The target is a GIY-YIG domain-containing protein, and the sequence shown may be just one domain of it.

Target sequence: MESKSELEVYRMFFDGQVLKRGFWLYVWKISTPRGKCLYVGRTGDSSSPNATSPFNRIGQHLDLRENAKGNAMAKRLLEKGIKPSDCKFEMFAIGPIFPEQSSWEKHTPVRDTVTALEFALSEELKKRNYTVLGTHTSKKSLNERLFEKVLEKINDYFLWNLTS

Its site spans helices, loops and the edge of a strand, and is rich in charged side chains. The starting binder has 65 residues and meets it with two helices.

Starting binder sequence: SKKKIFLIIAIRYIEEAIEDFLEKVEASKNVKSPKDRAYKRKNALDDMEREIDDAIKEYKEALAQ

The two are predicted to dock like this:
Amino acid sequence: MESKSELEVYRMFFDGQVLKRGFWLYVWKISTPRGKCLYVGRTGDSSSPNATSPFNRIGQHLDLRENAKGNAMAKRLLEKGIKPSDCKFEMFAIGPIFPEQSSWEKHTPVRDTVTALEFALSEELKKRNYTVLGTHTSKKSLNERLFEKVLEKINDYFLWNLTS
Amino acid sequence: SKKKIFLIIAIRYIEEAIEDFLEKVEASKNVKSPKDRAYKRKNALDDMEREIDDAIKEYKEALAQ
Repeated sequence: MESKSELEVYRMFFDGQVLKRGFWLYVWKISTPRGKCLYVGRTGDSSSPNATSPFNRIGQHLDLRENAKGNAMAKRLLEKGIKPSDCKFEMFAIGPIFPEQSSWEKHTPVRDTVTALEFALSEELKKRNYTVLGTHTSKKSLNERLFEKVLEKINDYFLWNLTS
Repeated sequence: SKKKIFLIIAIRYIEEAIEDFLEKVEASKNVKSPKDRAYKRKNALDDMEREIDDAIKEYKEALAQ
């Protein structure tokens, strides 16, 4: 049995706050061999009344197993012929916007609110001339005051992108 | 052929959305509370509808490029 001819050490750093469960928004900055792009997402699962954390979403989005679920970011990169292993990833997590809820009845309205924020954020970043992977439609009403707070938090990181 | 590729991708996303929905409905049978089961099924349907809408919007945007 041959071992690999050389081992490499790779580092990963993250803020412990991203382990908190709740309803979050996040923006990925992705540096790829073909240029930079963004991916917008949220926590607040629809399959259970439990929220999750930005940290858990890292594993789900970048799960490269053949039958993986919840890996939309990896799928979008692969569609463009980009191997996720050739990229560098930085996540900007905003939240928790809401705490984890105790029941489906309380969870669903909060999830709907954050889904509308996710869509609005994705569309805003496109308006700022960023390349944003994927589409995040929502028919739910946007809480405009809460969205303004979200923009306040991200504006120093995502100014107008004038490179083209 | 580029338009055909975009259509194939959209169809795959729609198929995945339906498969995910069916899995969630099957899993909901393990939920004993009728109220919780109804909420779970409603959320699963909302997710499927959104994922299908997303696939359609992405297809239209790809054609416009």

Binder helix 1 faces target K69, K75, R76 and E79. Helix 2 runs from target W104 and E105, past R42 and R111, to the loop spanning G134 to K140. All structures here are predicted, and every binding verdict is computed from their interfaces rather than measured. Each candidate edits the best design so far, called the incumbent, and is compared with it.

## Candidate 1: K35R

Binder K35, in helix 2, forms a salt bridge with target E105. Swapping it for arginine leaves predicted binding about the same. R35 keeps the bridge, and binder D46 gains one with target K140. Either positive side chain appears to serve, and the starting design remains the incumbent.

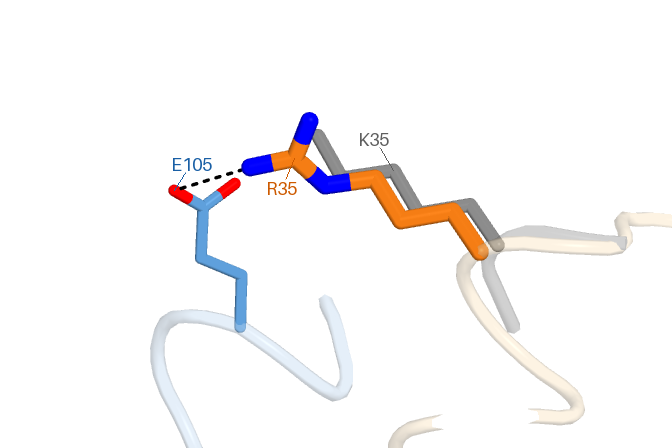
K35R beside target E105, with the old side chain in gray, the new one in orange and the target's residues in blue. The close-ups each come from a single predicted structure, whose polar contacts are dashed; the text follows the consensus of the predictions, so the two can differ.

## Candidate 2: D20T

In helix 1, binder D20 pairs with target K69. Threonine in its place is predicted to bind about as well. T20 only grazes K69, suggesting that this salt bridge contributes little. The edit is not kept.

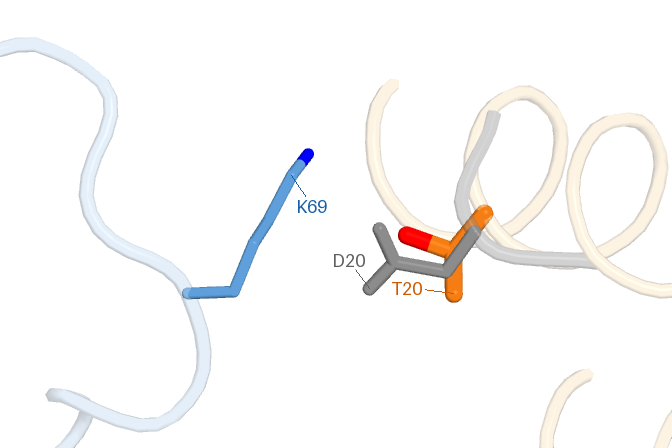
D20T with target K69.

## Candidate 3: K35E

This edit reverses the charge of binder K35, the partner of target E105. No real change in binding is predicted. E35 makes no lasting contact with the target, so the starting design seems able to spare the bridge. The incumbent stands.

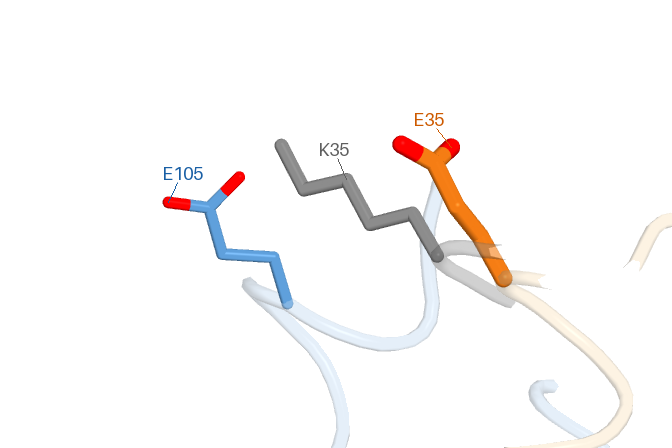
K35E with target E105.

## Candidate 4: K35L

Here a hydrophobic leucine replaces the binder lysine that bridges to target E105. Predicted binding holds level, and the edit is set aside. L35 finds no stable partner, while binder D46 and E49 gain salt bridges with target K140 and K139. In this background, position 35 looks permissive.

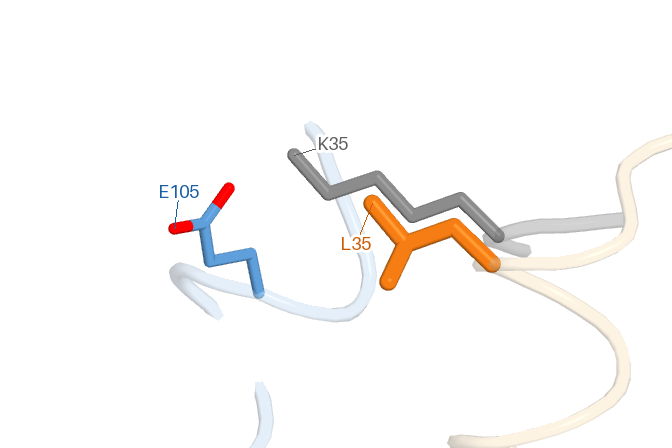
K35L with target E105.

## Candidate 5: Y39F

Binder Y39, in helix 2, rests against target W104 and E105, and this edit removes its hydroxyl. The candidate is predicted to bind much like the incumbent, which stays. F39 keeps the same packing, so the hydroxyl is probably dispensable. Elsewhere, binder R12 pairs with target E79, and binder E49 with target K139.

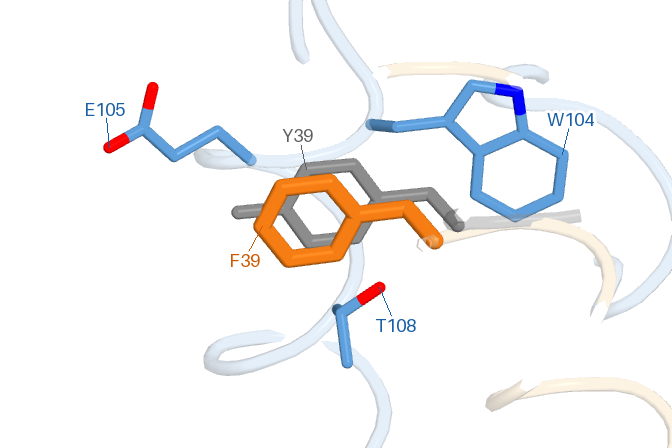
Y39F with target W104, E105 and T108.

## Candidate 6: E23D

Binder E23, in helix 1, only brushes target K69. Shortening it to aspartate has no appreciable effect on predicted binding. D23 does form a salt bridge with K69, but as with D20T, pairing with this loop lysine seems to count for little. The incumbent is unchanged.

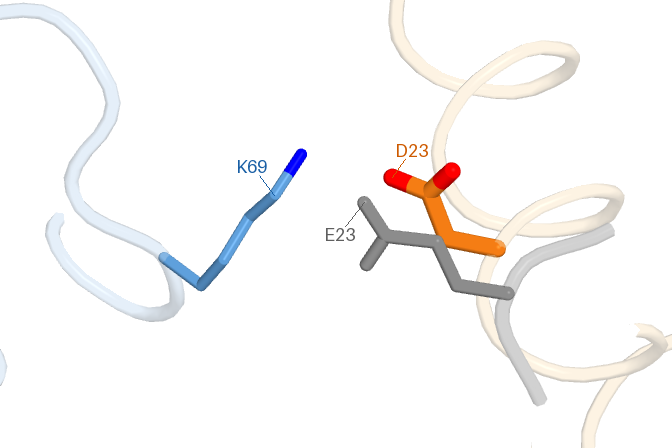
E23D with target K69.

## Candidate 7: K57H

Late in helix 2, binder K57 bridges to target E123 and lies against target T135 and T137. With histidine there, predicted binding is essentially unaltered. H57 loses the bridge but still contacts both threonines, which suggests that the charge is optional. Lysine stays.

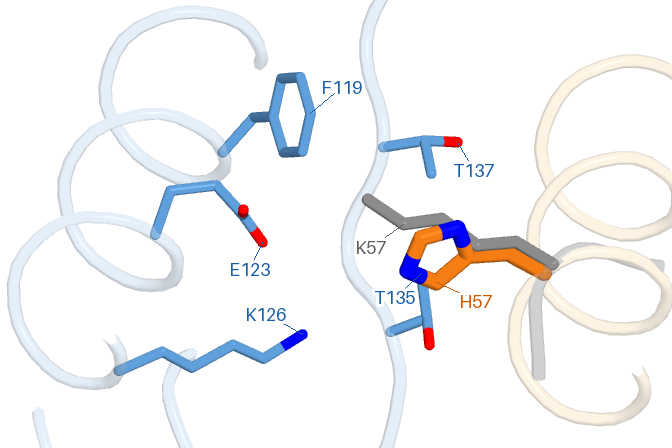
K57H with target F119, E123, K126, T135 and T137.

## Candidate 8: K40W

Binder K40, in helix 2, leans on target W104. A tryptophan here is predicted neither to boost nor to diminish binding. W40 makes only glancing contact with target S47 and W104, so the larger ring apparently finds no snug fit. It is not carried forward.

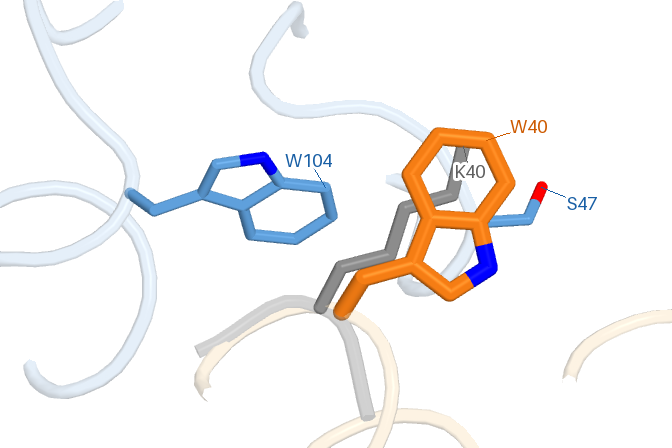
K40W with target S47 and W104.

## Candidate 9: R50W

Midway along helix 2, binder R50 lies against target T137, close to the like charge of target R42. Tryptophan is predicted to diminish binding, and the incumbent stays. The binder can no longer be placed reliably, so new contacts cannot be read. A bulky, rigid ring may simply suit this charged, polar patch poorly.

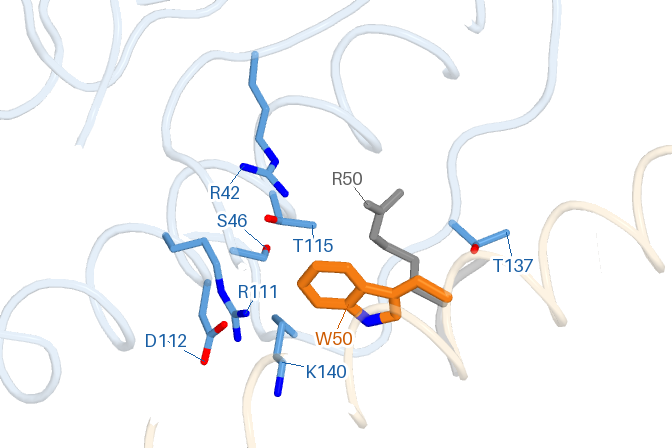
R50W with target R42, S46, R111, D112, T115, T137 and K140.

## Candidate 10: Y39K

Lysine replaces binder Y39, whose ring lies against target W104 and E105. This candidate is predicted to bind worse and is dropped. Its position on the target is uncertain. Since phenylalanine is tolerated, the likely loss is aromatic packing, which a flexible, charged chain does not replace even with an acid nearby.

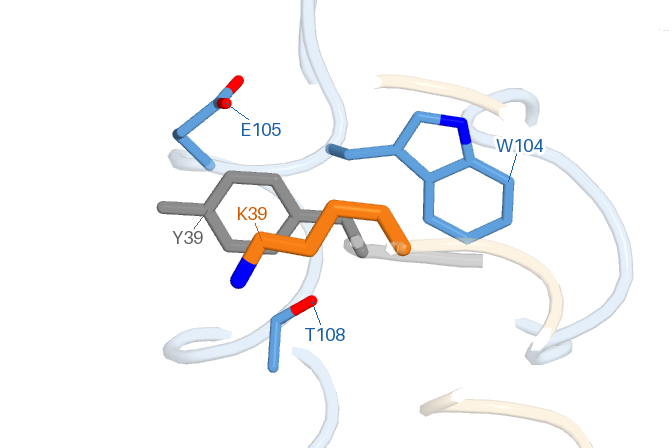
Y39K with target W104, E105 and T108.

## Candidate 11: E16R

Binder E16, in helix 1, forms a salt bridge with target K75. Reversing its charge leaves predicted binding roughly where it was. R16 sits near the positive charges of target K69 and K75 but hydrogen-bonds to the backbone of target A68, which may offset the lost bridge. Glutamate is retained.

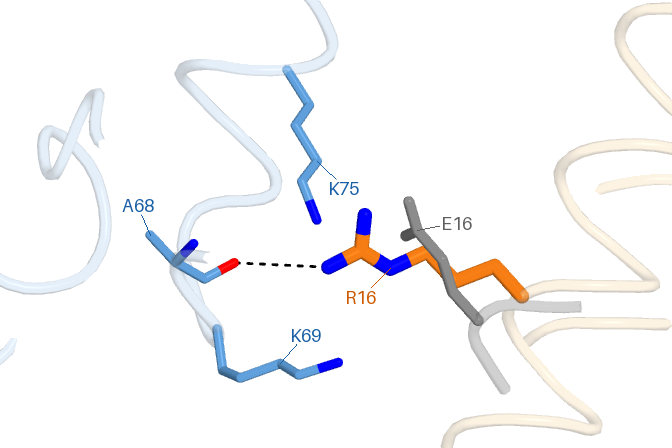
E16R with target A68, K69 and K75.

## Candidate 12: D36E and R50E

Both edits fall in helix 2, where binder D36 touches target W104, and binder R50 touches target T137 near target R42. Together they are predicted to boost binding, and this candidate becomes the incumbent.

The longer E36 lies against target S103 and W104 and hydrogen-bonds to the backbone of W104 and E105, despite the nearby charge of E105. E50 trades a like-charge encounter for a salt bridge with target R111. Binder N43, D46 and D53 gain contacts with target T108, K140 and T137, respectively, while binder E58 loses its hold on target G134 and T135. Better reach and better charge matching are both plausible causes, but neither edit is tested alone.

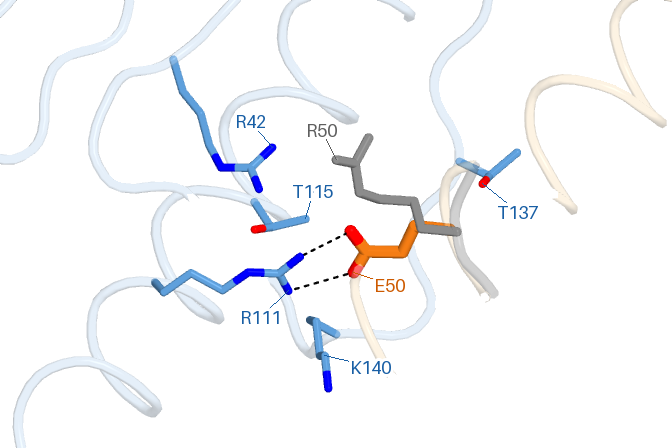
R50E with target R42, R111, T115, T137 and K140.

## Candidate 13: I9Y

Binder I9, in helix 1, makes only faint contact with target E79. Tyrosine is predicted to bind better, and it joins D36E and R50E in the incumbent. Y9 settles against E79, probably because its longer ring spans a gap that isoleucine leaves open. Elsewhere, binder D47 gains a hydrogen bond to the backbone of target S46, and binder K57 loses its bridge to target E123.

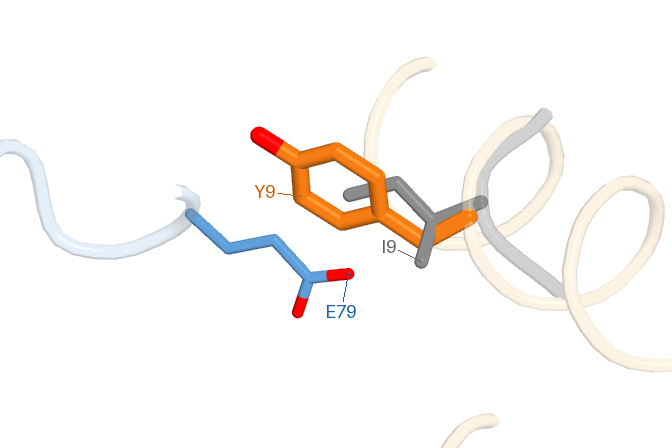
I9Y with target E79.

## Candidate 14: K35E and D47S

Binder K35 pairs with target E105. Binder D47, in the middle of helix 2, bridges to target R42 and R111 and hydrogen-bonds to target S46. Editing both is predicted to diminish binding sharply, so neither edit is kept. No trustworthy binding arrangement emerges. Serine cannot balance the arginines' charge, and E35 adds an acid near E105, but this candidate cannot separate those possible costs.

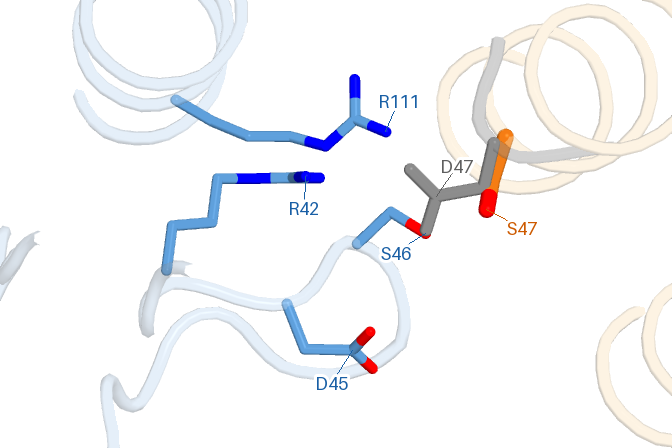
D47S with target R42, D45, S46 and R111.

## Candidate 15: Y13E and K42Y

Binder Y13, in helix 1, both nestles against and hydrogen-bonds to target R76 and E79. Binder K42, in helix 2, sits near the like charge of target K140. The doubly edited candidate is predicted to bind worse, and the incumbent stands.

E13 bridges to R76 but gives up the ring's packing and approaches the negative E79. Y42 contacts target T108. Binder D46 gains a bridge to target R111 as binder E50 loses its own, and binder D47 parts from target R42. Losing Y13 may be the cost, though either edit could be responsible.

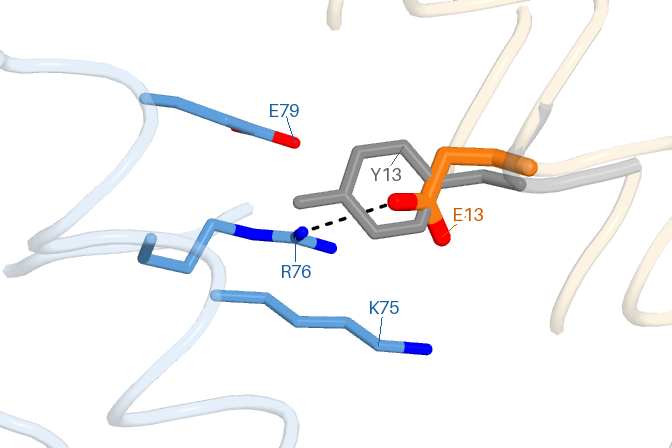
Y13E with target K75, R76 and E79.

## Candidate 16: E16V

Valine replaces binder E16, the salt-bridge partner of target K75. The edit is predicted to diminish binding and is discarded. V16 has no persistent target contact, and binder D47 loses its bridge to target R42, although binder E58 gains a hydrogen bond to target T135. Given that the starting design tolerates arginine here, a long polar chain that reaches the target may matter more than its charge.

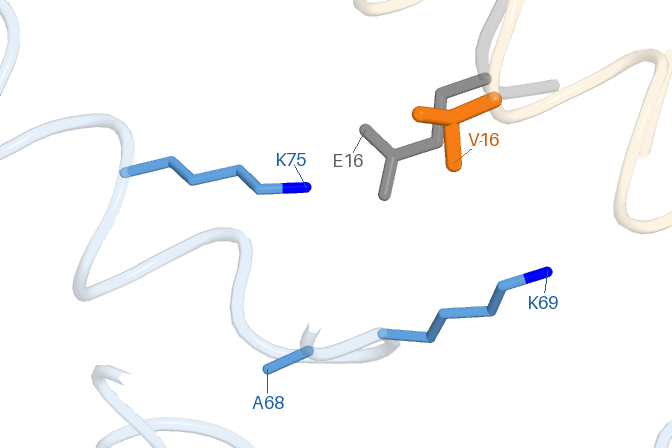
E16V with target A68, K69 and K75.

## Candidate 17: E36A

Binder E36 lies against target S103 and W104 and hydrogen-bonds to the backbone of W104 and E105. Trimmed to alanine, it yields a design predicted to bind far worse, with no dependable placement on the target. A methyl group cannot accept those hydrogen bonds, so E36 probably anchors this end of helix 2. It stays.

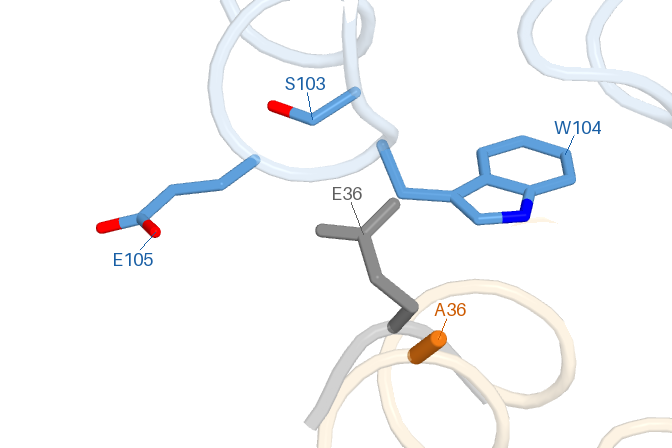
E36A with target S103, W104 and E105.

## Candidate 18: K35E

Binder K35, still bridged to target E105, again becomes glutamate, now as the only edit to an incumbent carrying I9Y, D36E and R50E. A large drop in binding is predicted, and lysine is kept. The modelled complex is too uncertain to yield contacts.

The same edit is neutral in the starting design, so context matters. With E36 now close to target E105, K35 may temper a repulsion that another acid would aggravate. This edit alone could also account for candidate 14, leaving the effect of D47S unknown.

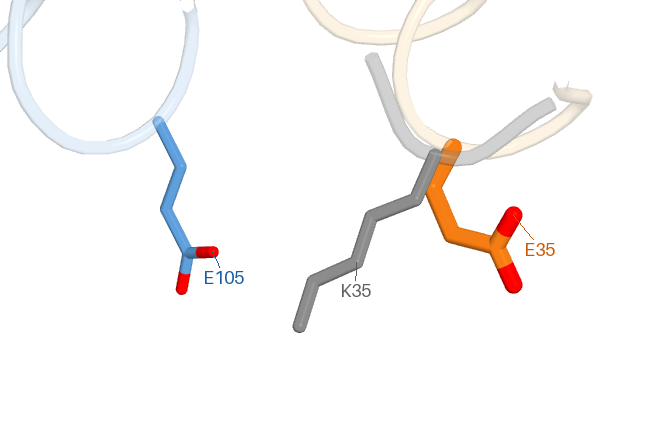
K35E with target E105.

## Candidate 19: D54A

Binder D54, in helix 2, contacts target T135 and H136 and hydrogen-bonds to the backbone and side chain of target T137. Alanine is predicted to boost binding greatly, making this candidate the incumbent.

A54 keeps the packing against T135 and H136 without the hydrogen bonds. The backbone of binder E50 now bonds to T137, and binder K57 regains its bridge to target E123, though it leaves T137 and nears the positive target K126. Binder D47 and E61 lose hydrogen bonds to target S46 and T135, respectively. The contacts alone do not explain so large a gain. Possibly alanine avoids the cost of burying a charge, stabilizes the helix and lets it sit closer to the loop.

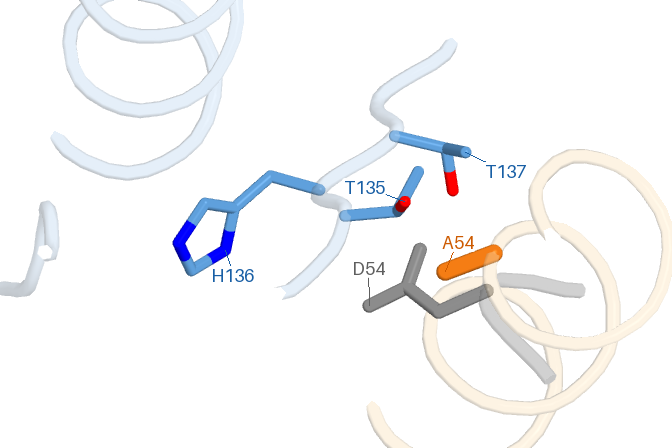
D54A with target T135, H136 and T137.

## What the target wants

The best design overall is candidate 19, which carries I9Y, D36E, R50E and D54A. It is predicted to bind far better than the start, and its interface is modelled with confidence.

Final binder sequence: SKKKIFLIYAIRYIEEAIEDFLEKVEASKNVKSPKERAYKRKNALDDMEEEIDAAIKEYKEALAQ

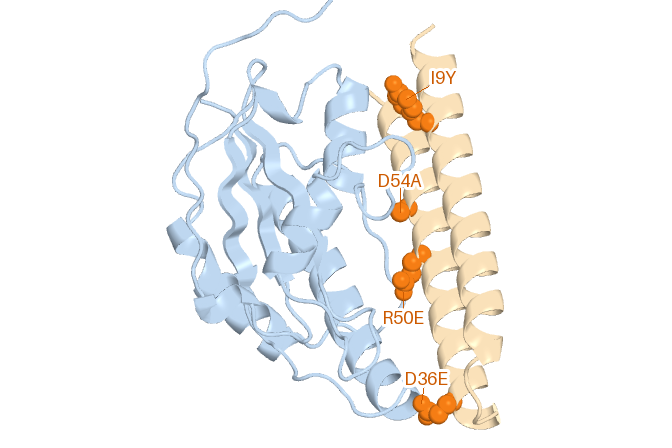
The whole final complex, with the target in pale blue, the binder in pale orange and the side chains that differ from the start as orange spheres.

On binder helix 1, the predictions favor tyrosine at position 9 against target E79 and a long polar residue at 16 near target K75. Y13, spanning target R76 and E79, is worth keeping, though it is only ever edited as part of a pair.

On helix 2, they favor glutamate at 36 reaching the backbone of target W104 and E105, with lysine beside it at 35 and an aromatic ring at 39. Acids at 47 and 50 complement target R42 and R111, although their individual contributions are not isolated. At 54, facing target T135 and H136, a small, uncharged alanine gives the largest predicted gain. Binder positions 20, 23, 40 and 57 tolerate the edits tried in the starting design.

The predictions argue against valine at 16, alanine at 36, lysine at 39, tryptophan at 50 and a return to aspartate at 54. They also disfavor glutamate at 35 once I9Y, D36E and R50E are in place, so an edit that looks harmless in one design needs checking again when its neighbours change.